Q: The target is a DUF952 domain-containing protein from Micromonospora, or possibly one domain of it: MKLYHFTCSDAARLIERCGHLLPYPQVQLDGRKLVWFTDLEAPNRATLGLTSIRLHCDRMEYRVTVDVDAIRWVQYARQFTGRDRRRALSLNEAPGALPLHWLVLAEPVPVIAVERAR

The starting nanobody, numbered sequentially along its chain, is: QVQLQESGGGLVQTGGSLRLSCKASGRTSNIVLVAWSRQAPGKQREFVASILWGTSGPYYSGSVKGRFTVSRDNAKETVYLQMNDLKPEDSAVYYCAAVAEYYDGNNYYYKEYWGRGTQVTVSS

Co-folded model of the target and the binder:
């Protein structure tokens, strides 16, 4: 399944050189390391929420394309209970987010393309 | 903190084979993957193949898929690139890179460590 990841130039250069998207810790998930995807080819910024926790380079400069089987975020979030679930689901609350279009993996993911999004 | 040494390059005829080695030493416990890249004169460095330090299998660029095989010997901390059916366009300096993860208490980041490269020349 083709999936997309949007990121800034620094991260895109590392991905091009190593051929992989790399997981980063998500504070709302107690530091659990994930790679995030959307199945939307051209989302707007709000659709991705805060794109996990990459606040310091929060730009839609590059689109990374993969072809993998990933877990739908809404399904992945079902493993959490109590306080952990409330924290995880707080990601769904970002204005304009479309969490039904989010997918995750917990390991490095090989990429097939890295392209400037604008 | 991580040192990489490539070996196994050389001159080979079209259709021939070579096996490259990348030996990792130093603080290797933080490595998450090793990647092979190549750079021909006047060209940009390009991704060739990679292998994860975990359980996932190797990955290949379209230009080498089916001809090249990457593998890992955990006991020797060595990654291999078996190159078969070599073509003149495969001529390049081949580099291995290790991508290592770090956490300094506040920031989580990745660092690349590069070998010095080994020359592969494929003659017509």
């Amino acid at each position: 399944m083709k999936l997309y990841h949007f990121t800034c130039s620094d991260a895109a250069r590392l991905i091009e050189r190593c051929g992989h998207l790399l997981p980063y810790p998500q504070v709302q998930l107690d530091g659990r390391k994930l790679v995030w995807f959307t199945d939307l080819e051209a989302p707007n910024r709000a659709t991705l929420g805060l794109t996990s926790i990459r606040l310091h380079c929060d730009r839609m400069e590059y689109r990374v394309t993969v072809d993998v089987d990933a877990i739908r975020w809404v399904q992945y979030a079902r493993q959490f209970t109590g306080r952990d679930r409330r924290r995880a689901l707080s990601l769904n609350e970002a204005p304009g987010a479309l969490p039904l279009h989010w997918l995750v993996l917990a390991e490095p993911v090989p990429v097939i393309a890295v392209e400037r999004a604008r | 903190q991580v040192q990489l040494q490539e070996s196994g390059g050389g001159l080979v005829q079209t259709g021939g084979s070579l096996r490259l080695s990348c030996k990792a030493s130093g603080r290797t416990s933080n490595i998450v993957l090793v990647a092979w890249s190549r750079q021909a004169p006047g060209k940009q460095r390009e991704f060739v193949a990679s292998i994860l330090w975990g359980t996932s299998g190797p990955y290949y660029s379209g230009s080498v898929k089916g001809r090249f095989t990457v593998s890992r010997d955990n006991a020797k901390e060595t990654v291999y690139l078996q190159m078969n059916d070599l073509k003149p366009e495969d001529s390049a300096v081949y580099y291995c890179a290790a991508v290592a993860e770090y956490y300094d208490g506040n920031n989580y980041y990745y660092k690349e460590y590069w070998g010095r490269g080994t020359q592969v020349t494929v003659s017509s």

A: All structures and binding effects discussed here are predictions, and none come from measurements.

Q: The binder's Tyr102, in CDR3, has no steady contact with the target. Could Y102V weaken the interaction?

A: Unlikely; it is predicted to strengthen it, and this variant becomes the working design. Val102 makes no steady contact either, and the binder's Tyr108 loses a hydrogen bond to the target's Lys33. The contacts don't explain the gain, though a smaller, branched side chain may suit the loop's shape.

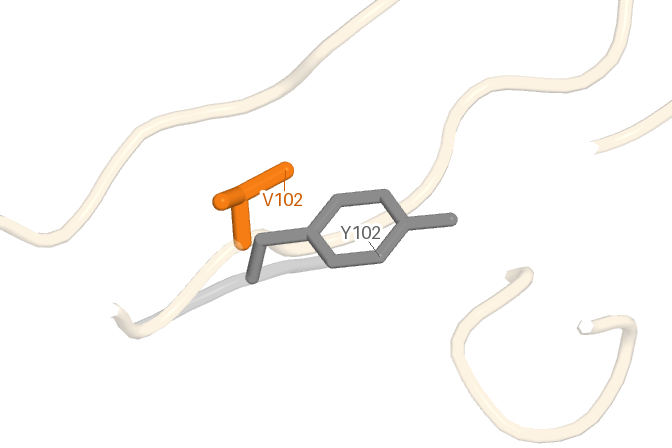
Y102V, with no target residue close enough to draw; close-ups show the old side chain in gray, the new in orange and target residues in blue. Dashes in these pictures mark polar contacts in a single prediction; the text goes by what most predictions agree on, which may be fewer bonds.

Q: The binder's Leu33, in CDR1, rests against the target's Cys18 and His20. Is L33S predicted to bind more strongly than the working design, or more weakly?

A: Much more weakly. Serine only grazes Cys18 and loses His20. The binder's Tyr108 regains its hydrogen bond to the target's Lys33, but that apparently cannot replace leucine's nonpolar packing.

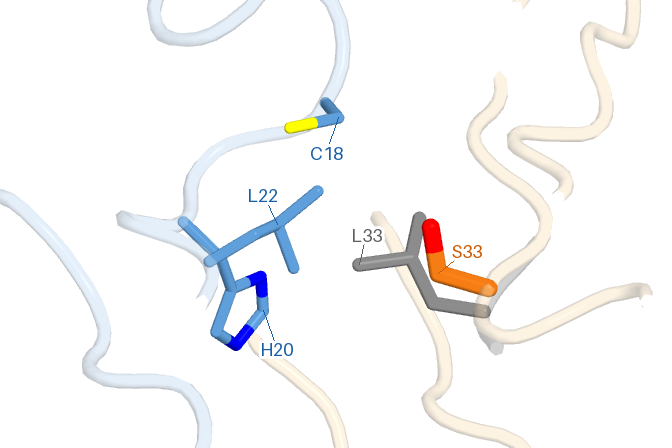
L33S beside the target's Cys18, His20 and Leu22.

Q: Does L33R, replacing the same leucine against Cys18 and His20, tend to improve or spoil binding?

A: It is predicted to spoil it badly, leaving no reliable bound arrangement. Arginine is long and charged, serine small and polar, so together they suggest this spot needs a medium-sized hydrophobic side chain. Leu33 stays.

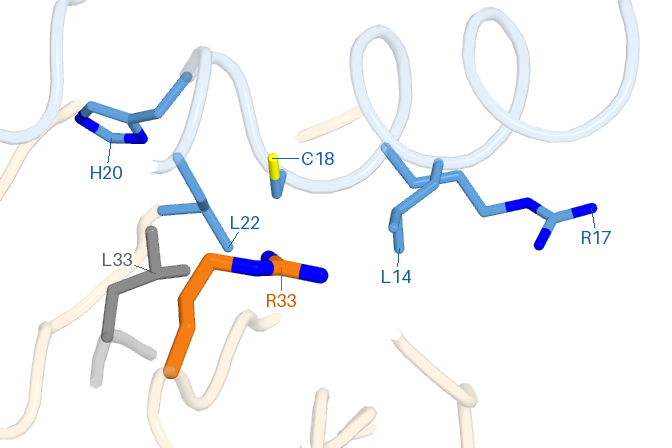
L33R near the target's Arg17, Cys18, His20 and Leu22.

Q: The binder's Tyr109, in CDR3, just brushes the target's Tyr24. Could Y109K weaken the interaction?

A: Unlikely; predicted binding stays similar, and the mutation is not kept. Lysine makes no steady contact, so the ring's light touch probably contributes little.

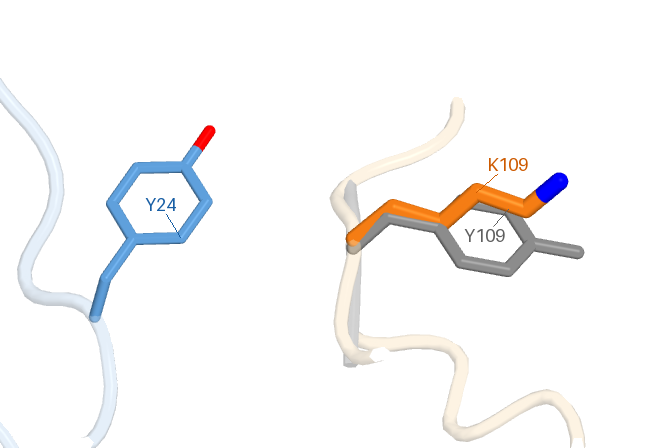
Y109K near the target's Tyr24.

Q: Next door, the binder's Tyr110 lies against the target's Leu22 and Tyr24 and hydrogen-bonds to the backbone of Pro23. Which better describes Y110G, a stronger binder or a weaker one?

A: A far weaker one in the predictions, with no dependable placement on the target. Glycine removes the whole side chain and makes the loop more flexible, so it probably dismantles a closely fitted anchor.

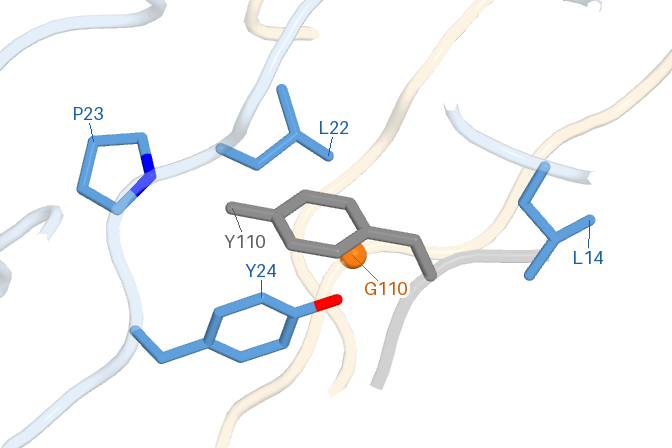
Y110G with the target's Leu14, Leu22, Pro23 and Tyr24.

Q: In CDR2, the binder's Tyr59 touches the target's His20 and Pro110 and hydrogen-bonds to the backbone of Val111. Does Y59K tend to improve or spoil binding?

A: It is predicted to do neither, so Tyr59 remains. Lysine packs against the target's Gly19 instead and still bonds to the Val111 backbone. A long side chain with a hydrogen-bond donor at its tip may be enough here.

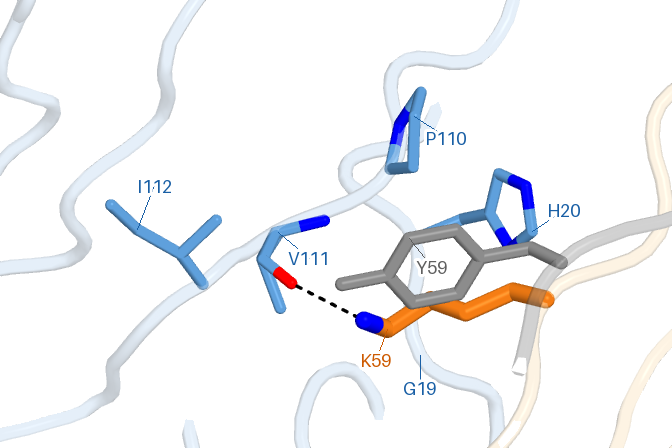
Y59K among the target's Gly19, His20, Pro110, Val111 and Ile112.

Q: Could Y110S weaken the interaction, replacing the binder tyrosine that meets the target's Leu22, Tyr24 and Pro23 backbone?

A: Yes, it is predicted to weaken it sharply, and no convincing bound structure emerges. Serine retains a hydroxyl, but is presumably too short to put it in the same place or to cover the surface that the ring does.

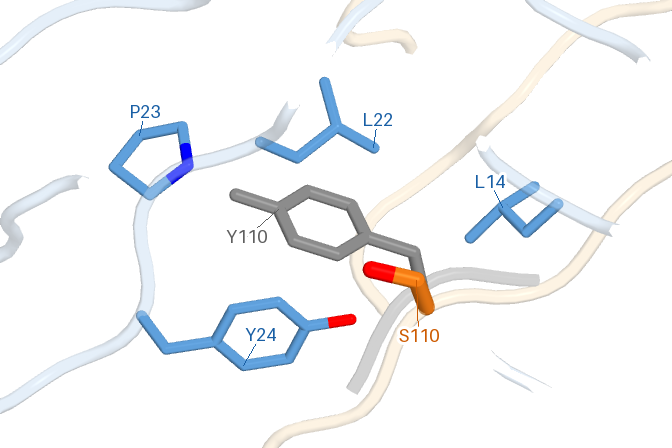
Y110S laid onto the earlier design's pose, with the target's Leu14, Leu22, Pro23 and Tyr24.

Q: The binder's Leu52, in CDR2, contacts the target's His20 and Pro108. Is L52I expected to be a stronger binder or a weaker one?

A: Neither; it is expected to bind about equally, and Leu52 stays. Isoleucine keeps Pro108 but loses His20, suggesting that the His20 contact matters little at this position.

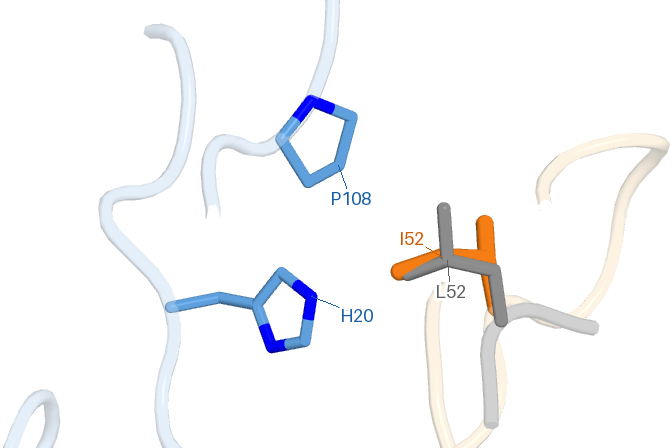
L52I beside the target's His20 and Pro108.

Q: The binder's Tyr108, in CDR3, lies across the target's Tyr24, Pro25 and Lys33. Does Y108A tend to improve or spoil binding?

A: It tends to spoil it in the predictions, so it is dropped. Alanine reaches only Pro25. These strand residues offer an aromatic ring, a proline ring and lysine's hydrocarbon stem, a surface probably too broad for a methyl group to cover.

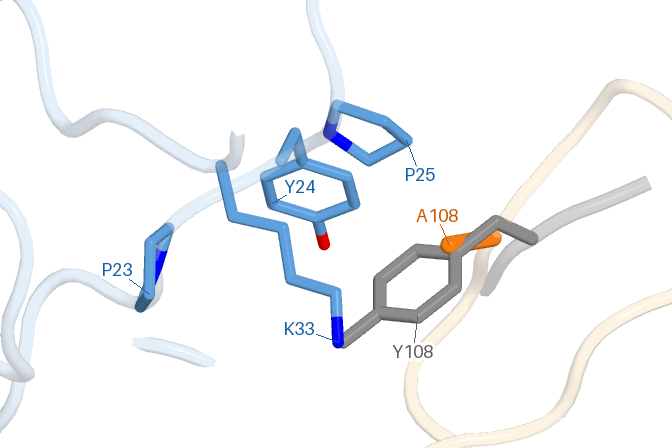
Y108A with the target's Pro23, Tyr24, Pro25 and Lys33.

Q: Could Y110W weaken the interaction, putting a larger ring where the binder's tyrosine meets Leu22, Tyr24 and the Pro23 backbone?

A: Yes, the predicted loss is large. Yet tryptophan packs against the target's Leu22, Pro23 and Tyr24 and keeps the backbone hydrogen bond, so the contacts don't account for it. With glycine and serine also faring badly, the site seems to need tyrosine's particular size and shape, and Tyr110 is retained.

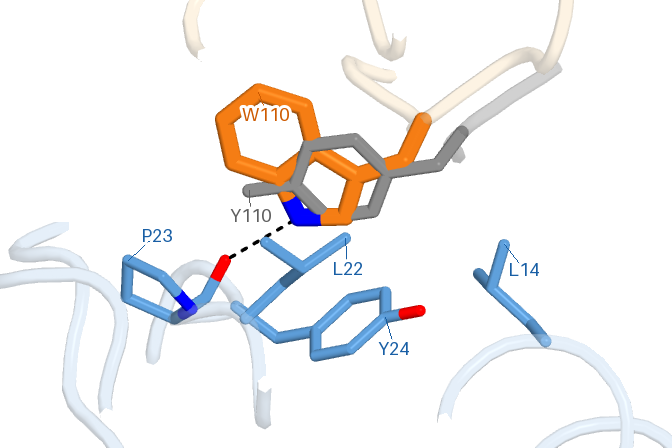
Y110W with the target's Leu14, Leu22, Pro23 and Tyr24.

Q: Returning to the binder's Tyr109 and its faint contact with the target's Tyr24, is Y109P a stronger binder or a weaker one?

A: A weaker one, as modelled, and it is set aside. Proline does settle against Tyr24, but the neighboring binder residue Tyr108 loses contact with the target's Pro25. Since lysine is tolerated here, the likely problem is proline's rigid backbone shifting the loop.

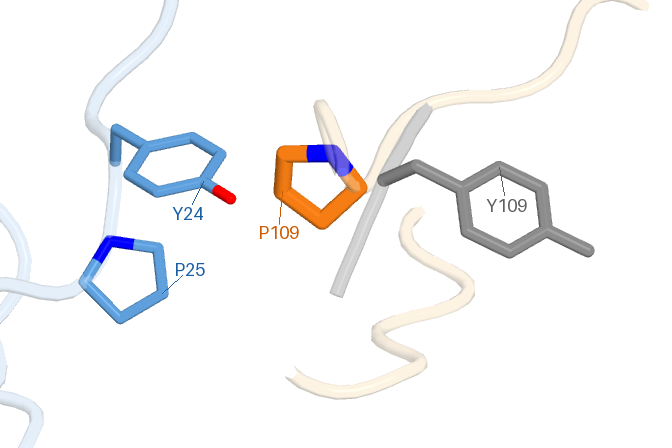
Y109P near the target's Tyr24 and Pro25.

Q: Does Y108F tend to improve or spoil binding? It removes just the hydroxyl from the binder ring lying on the target's Tyr24, Pro25 and Lys33.

A: It is predicted to improve it, and Y102V/Y108F becomes the working design. Phenylalanine touches the same residues. The tyrosine's hydrogen bond to Lys33 is already absent after Y102V, so removing the hydroxyl may spare the cost of partly burying an unpaired polar group, while preserving the ring that alanine lacks.

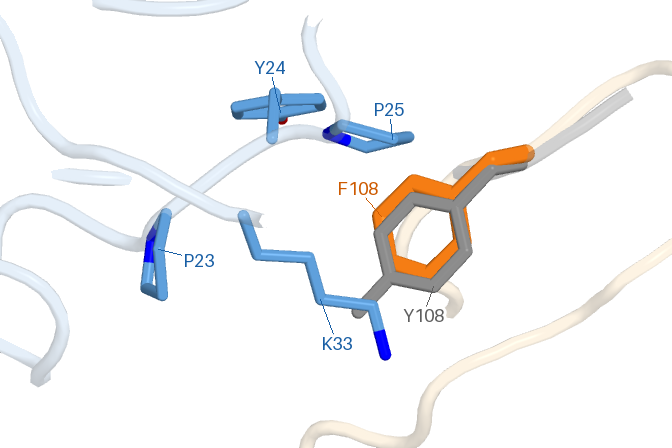
Y108F with the target's Pro23, Tyr24, Pro25 and Lys33.

Q: The binder's Thr55, in CDR2, makes no lasting contact with the target. Could T55S weaken the interaction?

A: Unlikely; computed binding stays similar, and Thr55 remains. Serine makes no lasting contact either, so the missing methyl probably goes unnoticed.

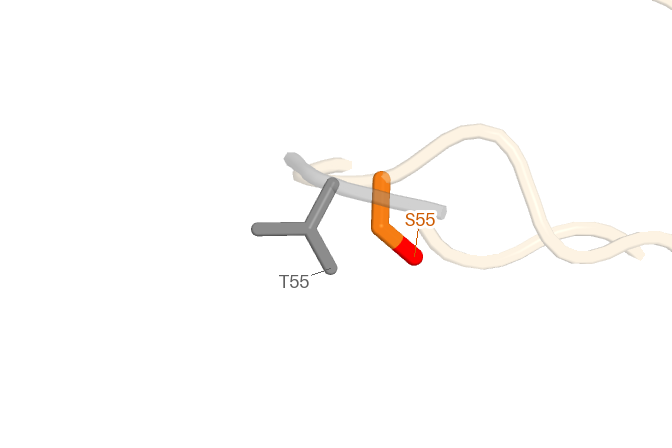
T55S, with no target residue close enough to draw.

Q: The binder's Val34, in CDR1, also has no steady target contact. Is V34I predicted to be stronger or weaker?

A: Neither; it comes out about level and is not adopted. Isoleucine also stays off the target, and the nanobody seems to accommodate its extra carbon.

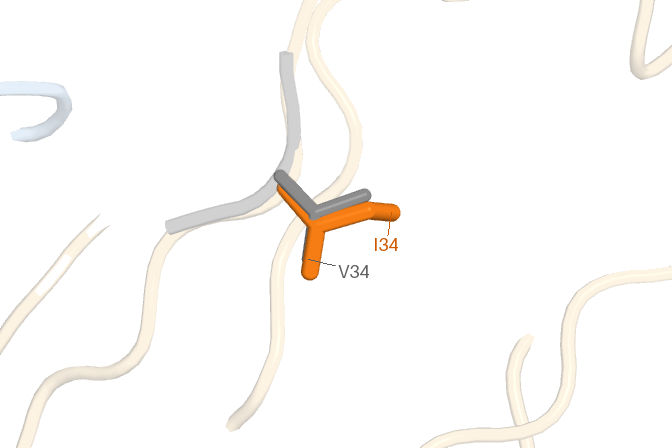
V34I, with no target residue near enough to show.

Q: In the current working design, the binder's Leu52 touches only the target's Pro108. Does L52V tend to improve or spoil binding?

A: It seems to do neither in the predictions, so leucine stays. Valine contacts both Pro108 and His20. As with isoleucine, a branched hydrophobic side chain appears sufficient, with or without His20.

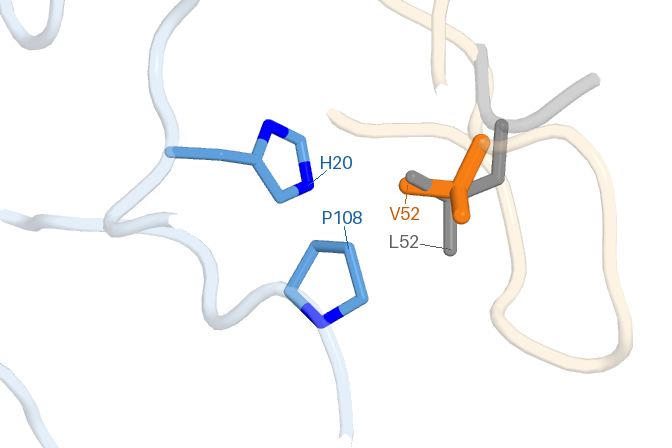
L52V beside the target's His20 and Pro108.

Q: The binder's Glu112, in CDR3, packs against the target's helix residues Leu14 and Arg17 and forms a salt bridge with Arg17. Could E112Q weaken the interaction?

A: Yes, it is predicted to weaken it, so Glu112 is kept. Glutamine holds on to Leu14 but loses Arg17, and the binder's Ser50 loses a hydrogen bond to the backbone of the target's Cys18. Glutamine is nearly glutamate's shape, which points to the negative charge as what matters.

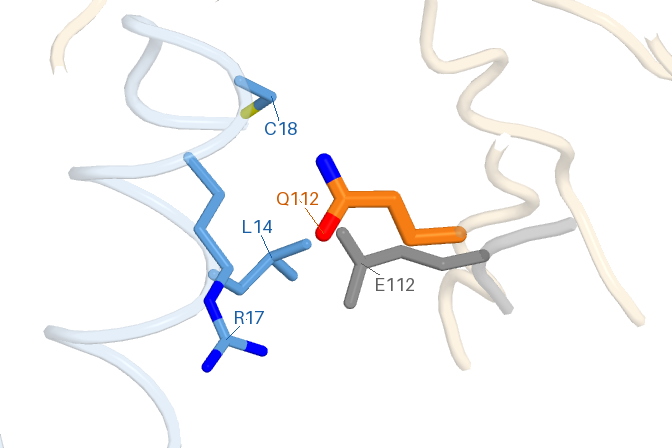
E112Q with the target's Leu14, Arg17 and Cys18.

Q: Which better describes L52M, replacing the binder leucine that rests on the target's Pro108: a stronger binder or a weaker one?

A: A weaker one, by prediction, and it is not carried forward. Methionine still touches Pro108, so the contacts offer no explanation. Its flexible, unbranched chain may be costlier to hold in place than leucine, isoleucine or valine.

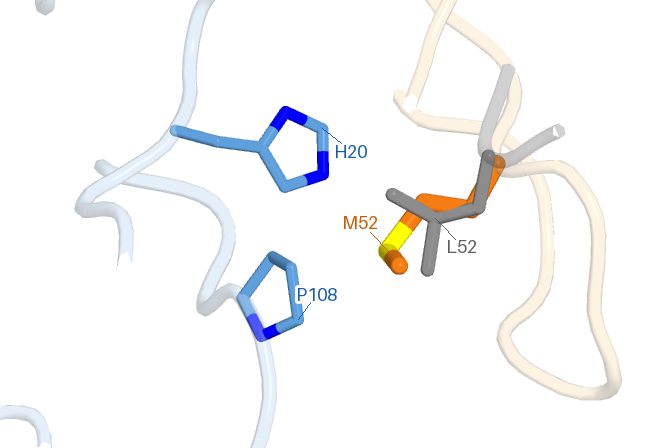
L52M beside the target's His20 and Pro108.

Q: The binder's Glu101, in CDR3, forms a salt bridge with the target's Lys33. Does E101L tend to improve or spoil binding?

A: It is predicted to spoil it, so Glu101 stays. Leucine packs against Lys33 but cannot pair with its charge. The binder's Val99 gains contact with the target's Leu14, while its Phe108 loses Tyr24 and Lys33. The salt bridge may therefore also help keep that ring seated.

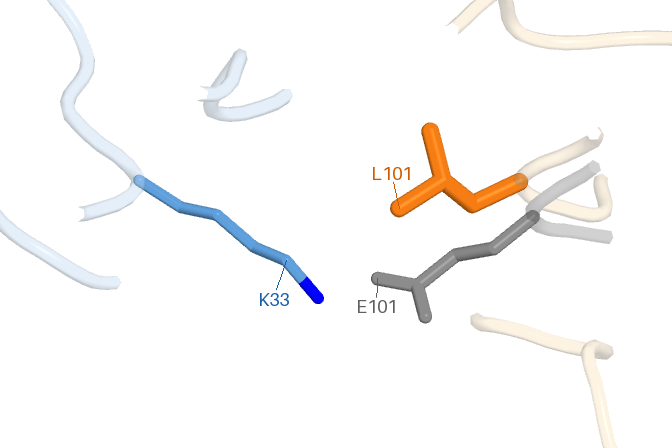
E101L beside the target's Lys33.

Q: Which design comes out best overall?

A: Y102V/Y108F, which is predicted to bind far better than the starting nanobody, with a confidently modelled interface. Its sequence is: QVQLQESGGGLVQTGGSLRLSCKASGRTSNIVLVAWSRQAPGKQREFVASILWGTSGPYYSGSVKGRFTVSRDNAKETVYLQMNDLKPEDSAVYYCAAVAEVYDGNNFYYKEYWGRGTQVTVSS

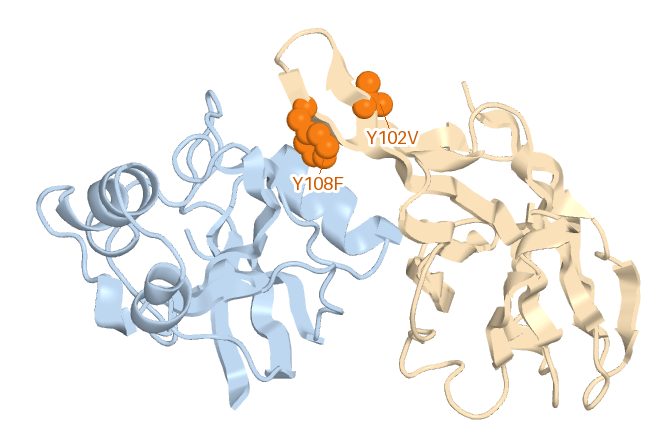
The whole final complex, target pale blue and binder pale orange, with the side chains changed by Y102V/Y108F as orange spheres.

Q: What does this target want from a binder?

A: The predictions favor closely fitted packing supported by salt bridges. The most sensitive binder residues are Leu33, against the target's Cys18 and His20, and Tyr110, against its Leu22, Pro23 and Tyr24. Position 108 does best with phenylalanine over the target's Tyr24, Pro25 and Lys33, and glutamates at binder positions 101 and 112 complement the target's Lys33 and Arg17.

Binder position 52 suits a branched hydrophobic residue against the target's Pro108, and position 59 accepts tyrosine or lysine reaching the Val111 backbone. Valine is favored over tyrosine at 102, for unclear reasons. The binder's Ala35, Phe47, Ser50 and Trp114 also meet the target, but no variant tests them.

The predictions argue against small polar or charged side chains at binder position 33, shrinking or enlarging Tyr110, removing the ring at 108, proline at 109, methionine at 52, and neutralizing either glutamate.